Minibinder substitutions against a Streptomyces signal protein

The target was a signal protein from Streptomyces, possibly one domain of it.

Target sequence: MAGCGGGGGEREAGASARLPTAELQGRWWSWAAAEPPDANPVVDGDGRDCWRNQPSDVWFLAGTFGGHAERVCTVPGGRPIAFPVVNTFGSPIYCANFISSAAGRAYLDGEEIEPEVLHPEKITVRGRAGNPVVDPGVSSSTGCGLWVQLPPLSPGAHTLEIQGQARDLEVSVTYSLTVKAQRGDETV

Starting binder: MEIKYKLSEFKSKEELRDFLVNELGFSEEIADLIKNNKFLLRLAVQRRAEKKRKQGIKASYEFFDI

Co-folded model of the target and the binder:
Amino acid sequence: MAGCGGGGGEREAGASARLPTAELQGRWWSWAAAEPPDANPVVDGDGRDCWRNQPSDVWFLAGTFGGHAERVCTVPGGRPIAFPVVNTFGSPIYCANFISSAAGRAYLDGEEIEPEVLHPEKITVRGRAGNPVVDPGVSSSTGCGLWVQLPPLSPGAHTLEIQGQARDLEVSVTYSLTVKAQRGDETV
Amino acid sequence: MEIKYKLSEFKSKEELRDFLVNELGFSEEIADLIKNNKFLLRLAVQRRAEKKRKQGIKASYEFFDI
Repeated sequence: MAGCGGGGGEREAGASARLPTAELQGRWWSWAAAEPPDANPVVDGDGRDCWRNQPSDVWFLAGTFGGHAERVCTVPGGRPIAFPVVNTFGSPIYCANFISSAAGRAYLDGEEIEPEVLHPEKITVRGRAGNPVVDPGVSSSTGCGLWVQLPPLSPGAHTLEIQGQARDLEVSVTYSLTVKAQRGDETV
Repeated sequence: MEIKYKLSEFKSKEELRDFLVNELGFSEEIADLIKNNKFLLRLAVQRRAEKKRKQGIKASYEFFDI
């Protein structure tokens, strides 16, 4: 009853939440800075840590800190997905040089997705103890990269491929995603 | 005085790791990871150079090819 019969608001149907770019970058880096290496979803080679510290309004996926990964990840239904192809933070000049050399693509179930170019902008990052990215606590930096934000995927199996490079960073990831049906989807 | 980090001049990864721990103050676990990862190494050096600048010490980071 609640899913179909209760709605009257125009905001309900078809809308996909997209994060503002500075918020996207800062929250993603904070996610990447939330675990030490042995539990970190960006260091992780097989996807065992992809579930860790996910927010409720978006599901983050990851490239790598350089190199290749083949990951398995189960994703809740109804959640938008966000991830970088290649990204960094640092000084505005470092970011400008990084983004000028950046190239990459993503493929969802074989369909090419052109990433959004996020030019240098101020971001805020929170790090937890022992993470490989930032010192613990809250800090400001400049973030940039090639980014993708997707609406929720249909339930079932999906393959996401991420390939890119910028300066010294080369990223190649294949995610085998299992997207769960949303609660209340009781079709025949 | 300007401080430049020339990481390509270390003779071994162990010497680089010791520099990261002893001079830059990273834990041994993090130093072991970043000594083998060019991207993370660059971020780490960048963080330390920025920290010194906030203390009024002029610093920059440069990687010469490694």

All structures and effects on binding were predicted by computation, and none was measured in an experiment.

Binding by the R42Y+R48L+Q55N mutant was predicted to trail that of the parent, the best design so far (initially the starting binder). In binder helix 3, R42 had formed a salt bridge with target D168 and rested against target Y94, while R48 had paired with target D135. Y42 only grazed Y94, and L48 and N55 had no steady partner. Losing two charge pairs probably accounted for the drop.

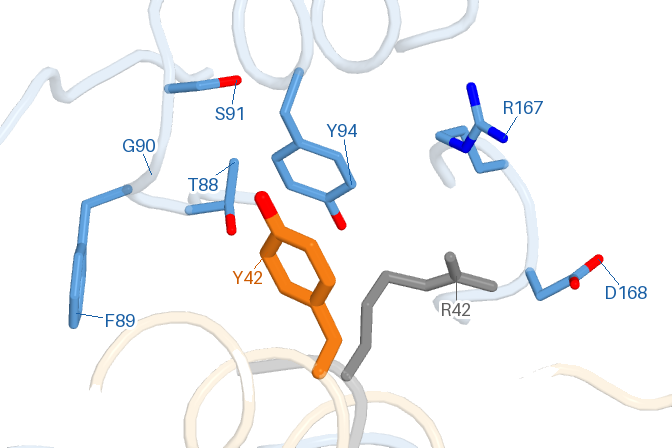
R42Y near target Y94 and D168, with the old side chain gray, the new one orange and target residues blue. The close-ups each come from a single predicted structure, whose polar contacts are dashed; some don't hold up in repeat predictions, and the text doesn't count them.

E29A+F39P was modelled as a far looser binder than the parent. E29 in helix 2 had touched target P37, close to the like charge of D38, and F39 in helix 3 had nestled among target W29, F65, T88 and L169. The mutant could not be placed reliably. Proline removes the aromatic ring and can distort a helix, which may have outweighed any relief of repulsion.

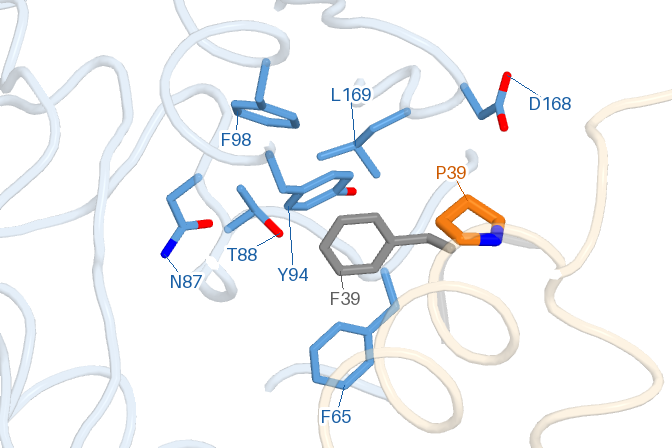
F39P overlaid on the parent's pose, near target F65, T88 and L169.

F39Y+Q46T lowered predicted binding. Binder Y39 kept the phenylalanine's contacts and added a hydrogen bond to the target's N87 backbone, and binder L43 gained contact with target W29. T46 in helix 3, however, lost the glutamine's hydrogen bond to the target's F89 backbone and only brushed G90. Either that loss or the cost of burying a hydroxyl could have been responsible.

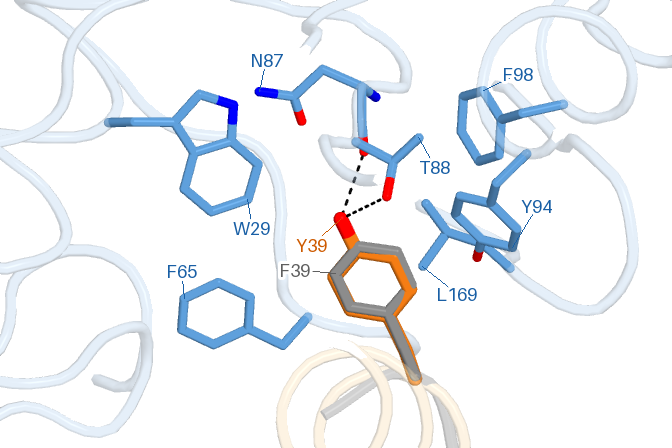
F39Y among target W29, F65, N87, T88 and L169.

N37I+F39M+E50Q was expected to impair binding severely. The binder's loop residue N37 had touched target F65 and hydrogen-bonded to its backbone, while E50 had no lasting contact. No dependable pose emerged. An isoleucine side chain cannot make that bond and methionine lacks the flat ring of F39, so two neighboring anchors may have weakened together.

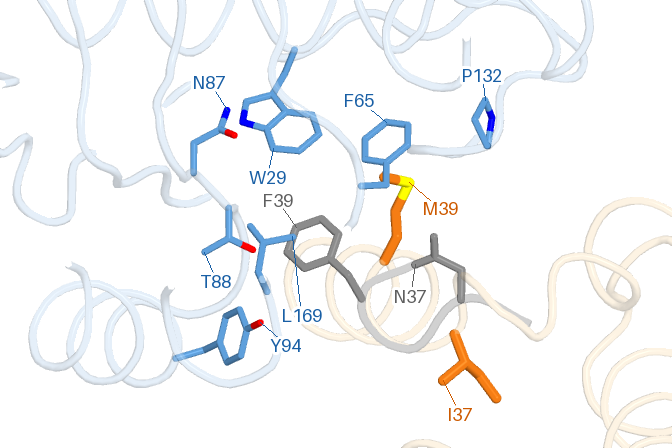
N37I and F39M overlaid on the parent's pose, near target W29, F65 and L169.

The computed effect of L40F+R47L was strongly unfavorable. In helix 3, L40 had leaned on target F65, and R47 had lain against target V133 and V134, hydrogen-bonding to the V133 backbone. The mutant's placement was uncertain, leaving crowding by the larger F40 and loss of the polar contact as possible causes.

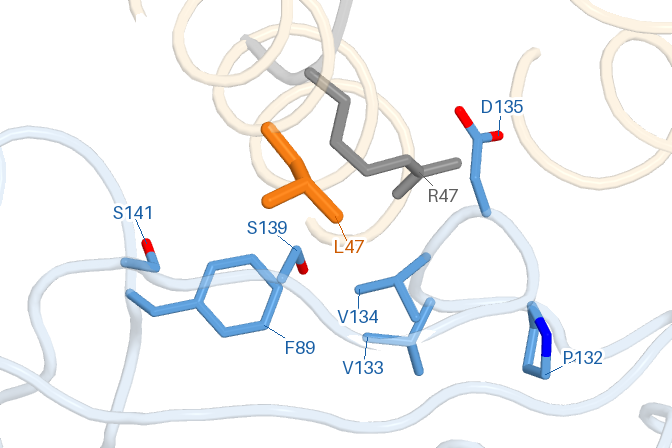
R47L near target F89, V133 and V134.

Predicted binding by F39I+Q46K+E50Q fell far behind that of the parent. The binder adopted a different pose, in which I39 kept target W29 and F65 but exchanged T88 and L169 for V133. Binder K46 lost the hydrogen bond to target F89, and position 50 remained unengaged. A branched side chain may have been a poor replacement for the ring at 39, though its effect was not isolated.

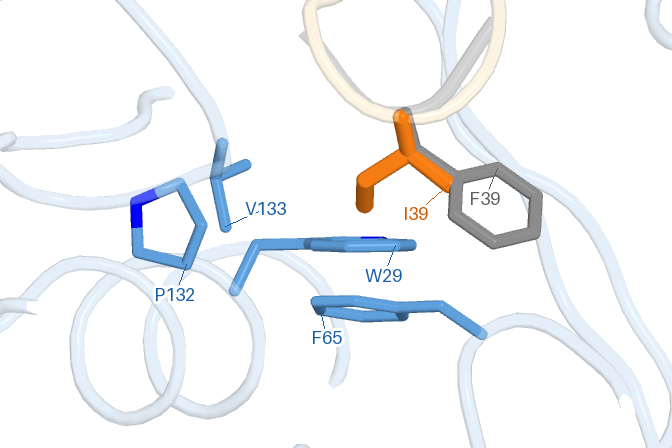
F39I near target W29, F65 and V133, with the parent overlaid on the new pose.

N37Y+R42N+Q46I came out as a much looser binder in the model. The pose shifted and all three positions changed partners. Position 37 moved from target F65 to F89 and G90, position 42 from target Y94 and D168 to F65 and the P132 backbone, and position 46 from target F89 to F65. Together, the original polar contacts may have held the binder in register.

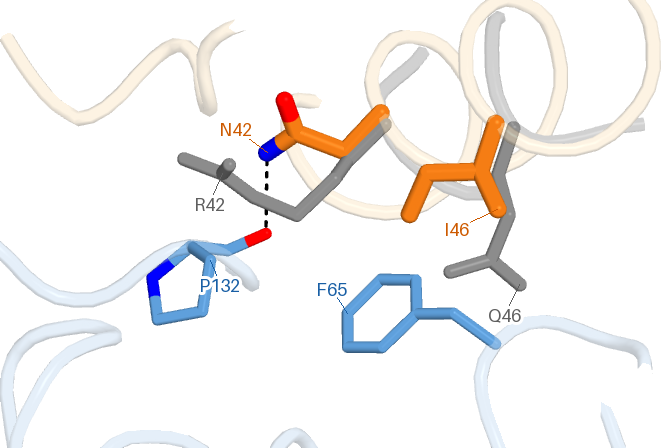
R42N and Q46I near target F65 and P132, with the parent overlaid on the new pose.

E9K+F26K+L33F raised predicted binding and became the parent. F33 in helix 2 kept the leucine's contacts with target P37 and P132 and also reached V43. Binder loop position 26, previously unengaged, now formed a salt bridge with target D135, while binder R48 lost its own. K9 made no steady contact. Elsewhere, binder I30 gained target G130 and binder R47 gained target F89. Fuller hydrophobic packing and the new charge pair were both plausible contributors.

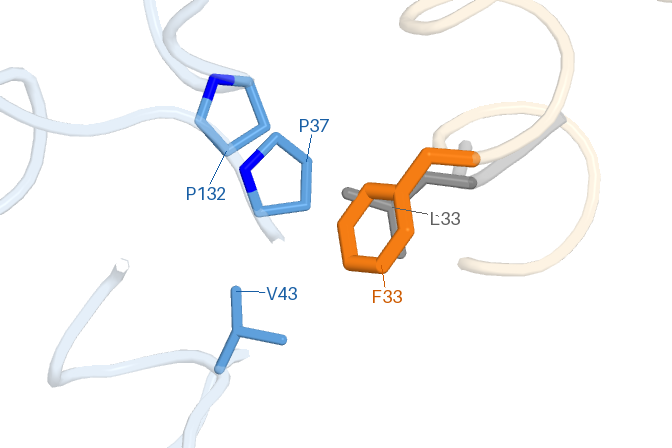
L33F beside target P37, V43 and P132.

R47M+K54Q made little difference to expected binding and was not kept. In the new parent, R47 lay against target F89 and hydrogen-bonded to S139 and S141. M47 retained only the F89 contact, suggesting that those bonds added little. Binder position 54 skimmed target S140 both before and after.

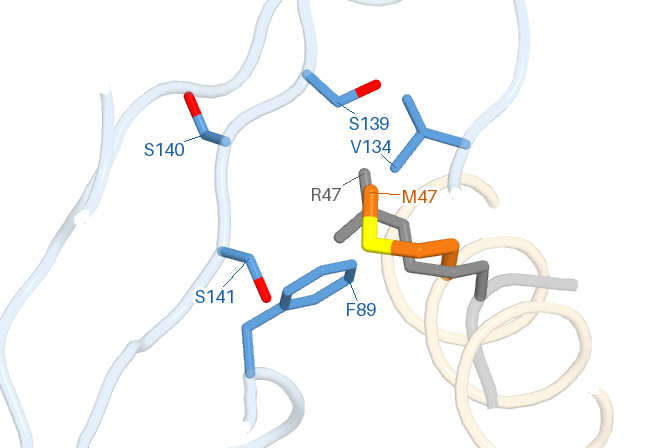
R47M near target F89, S139 and S141.

For F33R+L40H+E50M, the predicted effect was very unfavorable. Binder F33 had covered target P37, V43 and P132, and binder L40 had met target F65 and P132, whereas E50 made only glancing contacts. No trustworthy pose was found. Charged or polar groups at 33 and 40 probably suited this nonpolar surface poorly.

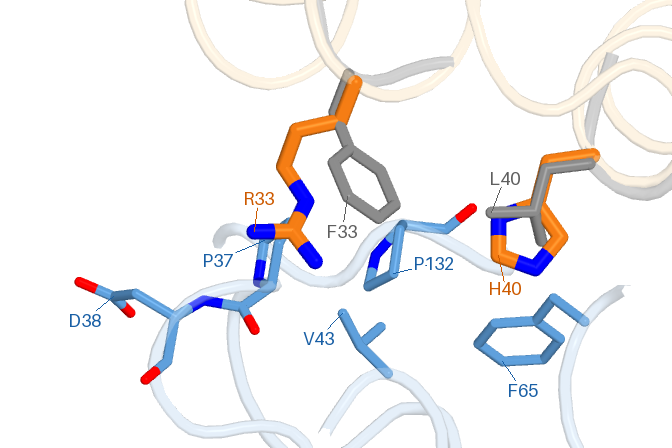
F33R and L40H overlaid on the parent's pose, near target P37, V43, F65 and P132.

Modelled binding by L40K+L43E+E50S trailed the parent's by a wide margin. Binder L40 had sat against target F65 and P132, and binder L43 against target W29 and F89. This mutant also lacked a reliable pose. Keeping the parent's arrangement would presumably have stripped water from two charged groups at a largely aromatic surface.

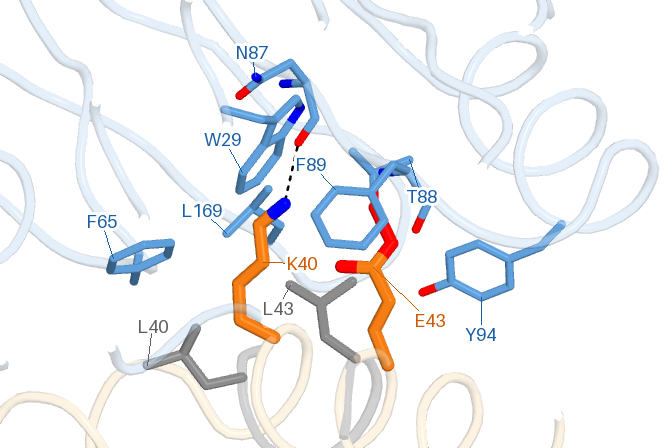
L40K and L43E near target W29, F65 and F89.

Q46D+R47Q was predicted to be about on par with the parent, which was retained. Binder D46 lost the hydrogen bond to target F89 and kept only a faint contact with Y94. Binder Q47 gave up target S139 and S141 but stayed on F89, added V134 and hydrogen-bonded to the V133 backbone. A gain at 47 may have offset a loss at 46.

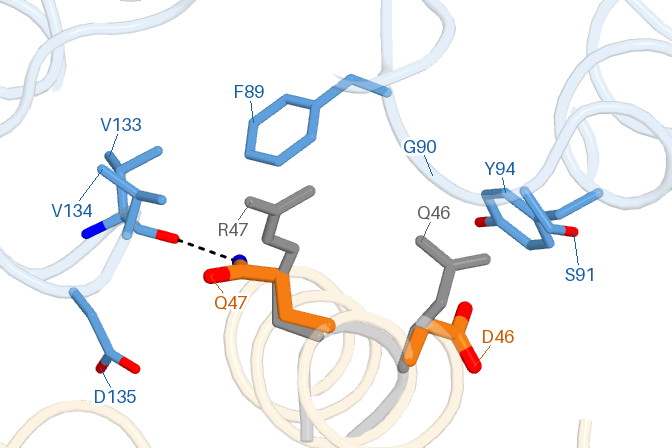
Q46D and R47Q near target F89, Y94, V133 and V134.

F33I+R42L+K51F reduced computed binding. Binder I33 reached only target P37, losing V43 and P132. Binder L42 still touched target D168 but could not pair with its charge, and F51 lost the salt bridge that K51 had made with target D135. Thinner packing and fewer charge pairs could each have contributed.

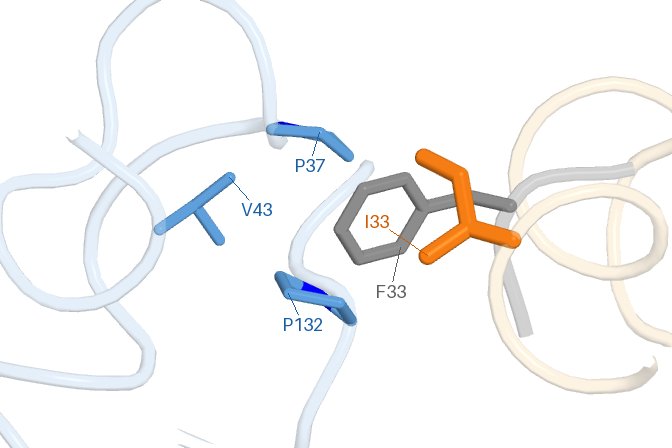
F33I beside target P37, V43 and P132.

K26F+I30E greatly impaired binding in the model. It removed the lysine paired with target D135 and put an acid where I30, in helix 2, had fitted against target P37, G130 and P132. No convincing pose resulted. Since the starting binder had tolerated F26, a charge on the proline patch seemed the likelier cause.

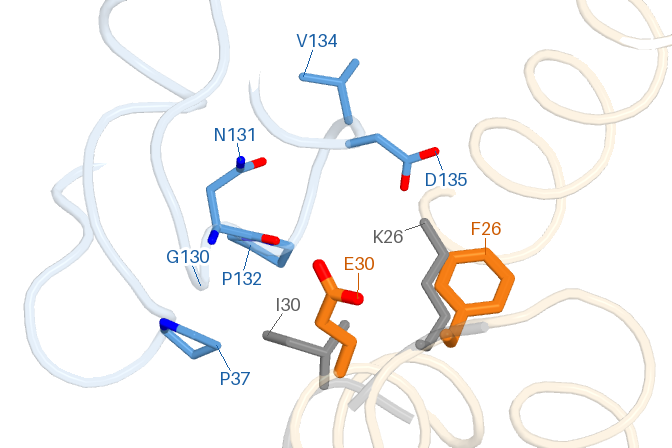
K26F and I30E overlaid on the parent's pose, near target P37, G130, P132 and D135.

The expected effect of N37W+Q46Y was sharply unfavorable. The binder's two amides had hydrogen-bonded to the target backbone at F65 and F89, respectively, and Q46 had also rested on target Y94. The mutant could not be positioned with confidence, perhaps because bulky rings did not fit so close to the target's main chain.

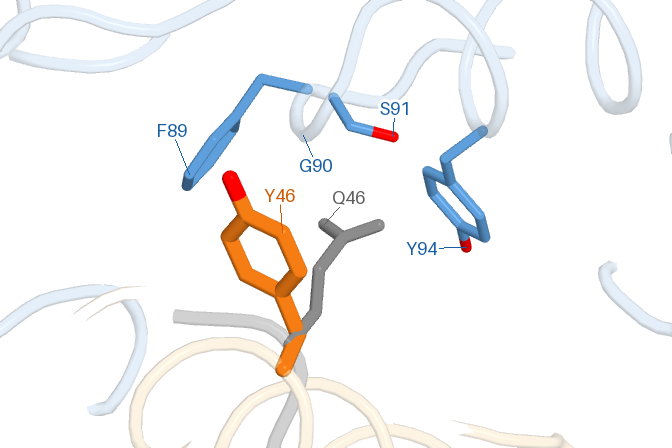
Q46Y overlaid on the parent's pose, near target F89, G90 and Y94.

Predicted binding by R47Q+E62N surpassed that of the parent, and both substitutions were carried forward. Binder Q47 again traded the bonds to target S139 and S141 for one to the V133 backbone, while touching F89 and V134. Loop position 62 had no steady contact before or after, but its neighbor F63 gained contact with target Y94. Neither substitution was tested alone, so the benefit could have come from the glutamine's fit, an adjustment of the loop, or both.

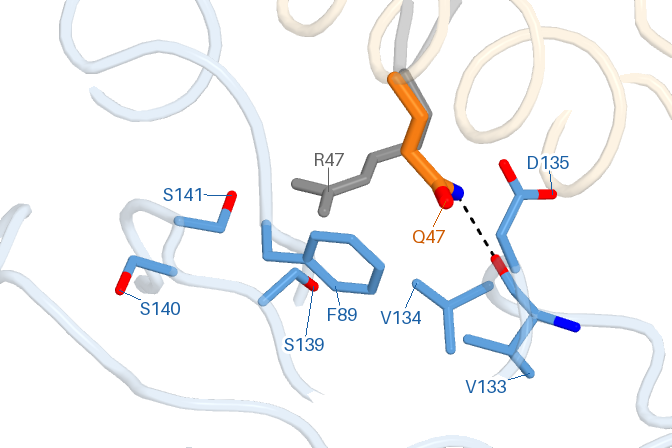
R47Q near target F89, V133, V134, S139 and S141.

F33M+F39V was computed to bind far more loosely than the parent. Binder M33 left target P37, V43 and P132 for G90, S91 and Y94, implying a rearranged complex. Binder V39 kept target W29 and F65 and picked up V133, but lost T88 and L169, just as I39 had. The repeated pattern suggested that the ring at 39 helped to seat the binder.

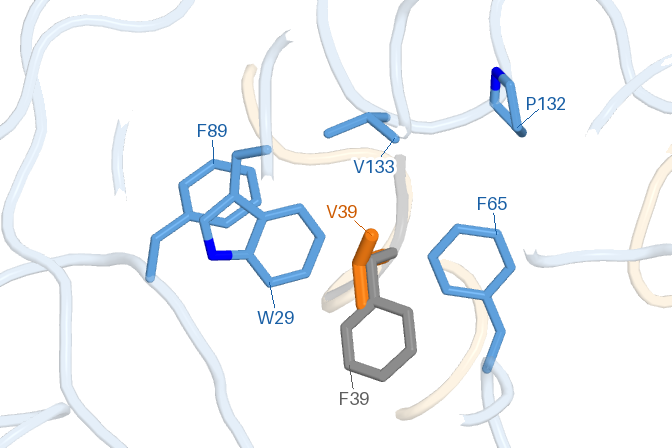
F39V near target W29, F65 and V133, with the parent overlaid on the new pose.

The best design overall was E9K+F26K+L33F+R47Q+E62N, which was predicted to bind better than the starting binder and had a confidently modelled interface.

Final sequence: MEIKYKLSKFKSKEELRDFLVNELGKSEEIADFIKNNKFLLRLAVQQRAEKKRKQGIKASYNFFDI

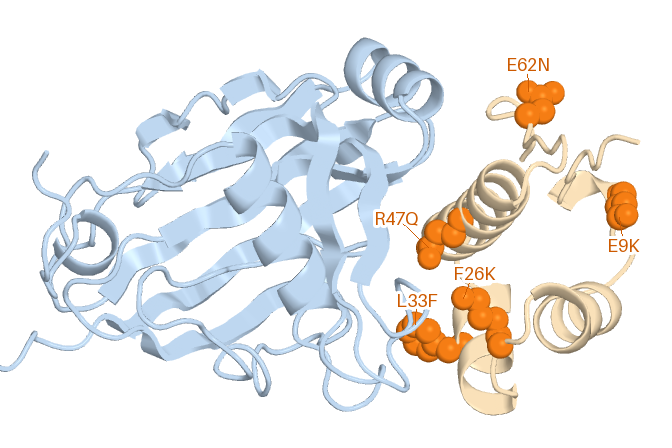
The final complex, with the target pale blue, the binder pale orange and side chains that differ from the start as orange spheres.

Against this target, the predictions favored a hydrophobic center on the binder. F39 sat among target W29, F65, T88 and L169, and binder L40 and L43 extended that packing to target P132 and F89. On helix 2, I30, I34 and a phenylalanine at 33 covered the patch around target P37 and P132, while the binder's F63 and F64 reached target Y94 and R167, respectively. Around this center, the favored design used amides at 37, 46 and 47 to bond to the target backbone, and the positive charges of K26 and R42 to pair with target D135 and D168. Position 47 appeared fairly tolerant, accommodating arginine, methionine or glutamine.

The predictions disfavored mutants that replaced F39, put charged or polar side chains at binder positions 30, 33, 40 or 43, placed bulky rings at 37, 40 or 46, or removed the charge at 42. Every mutant combined substitutions, so these preferences at individual positions remained inferences.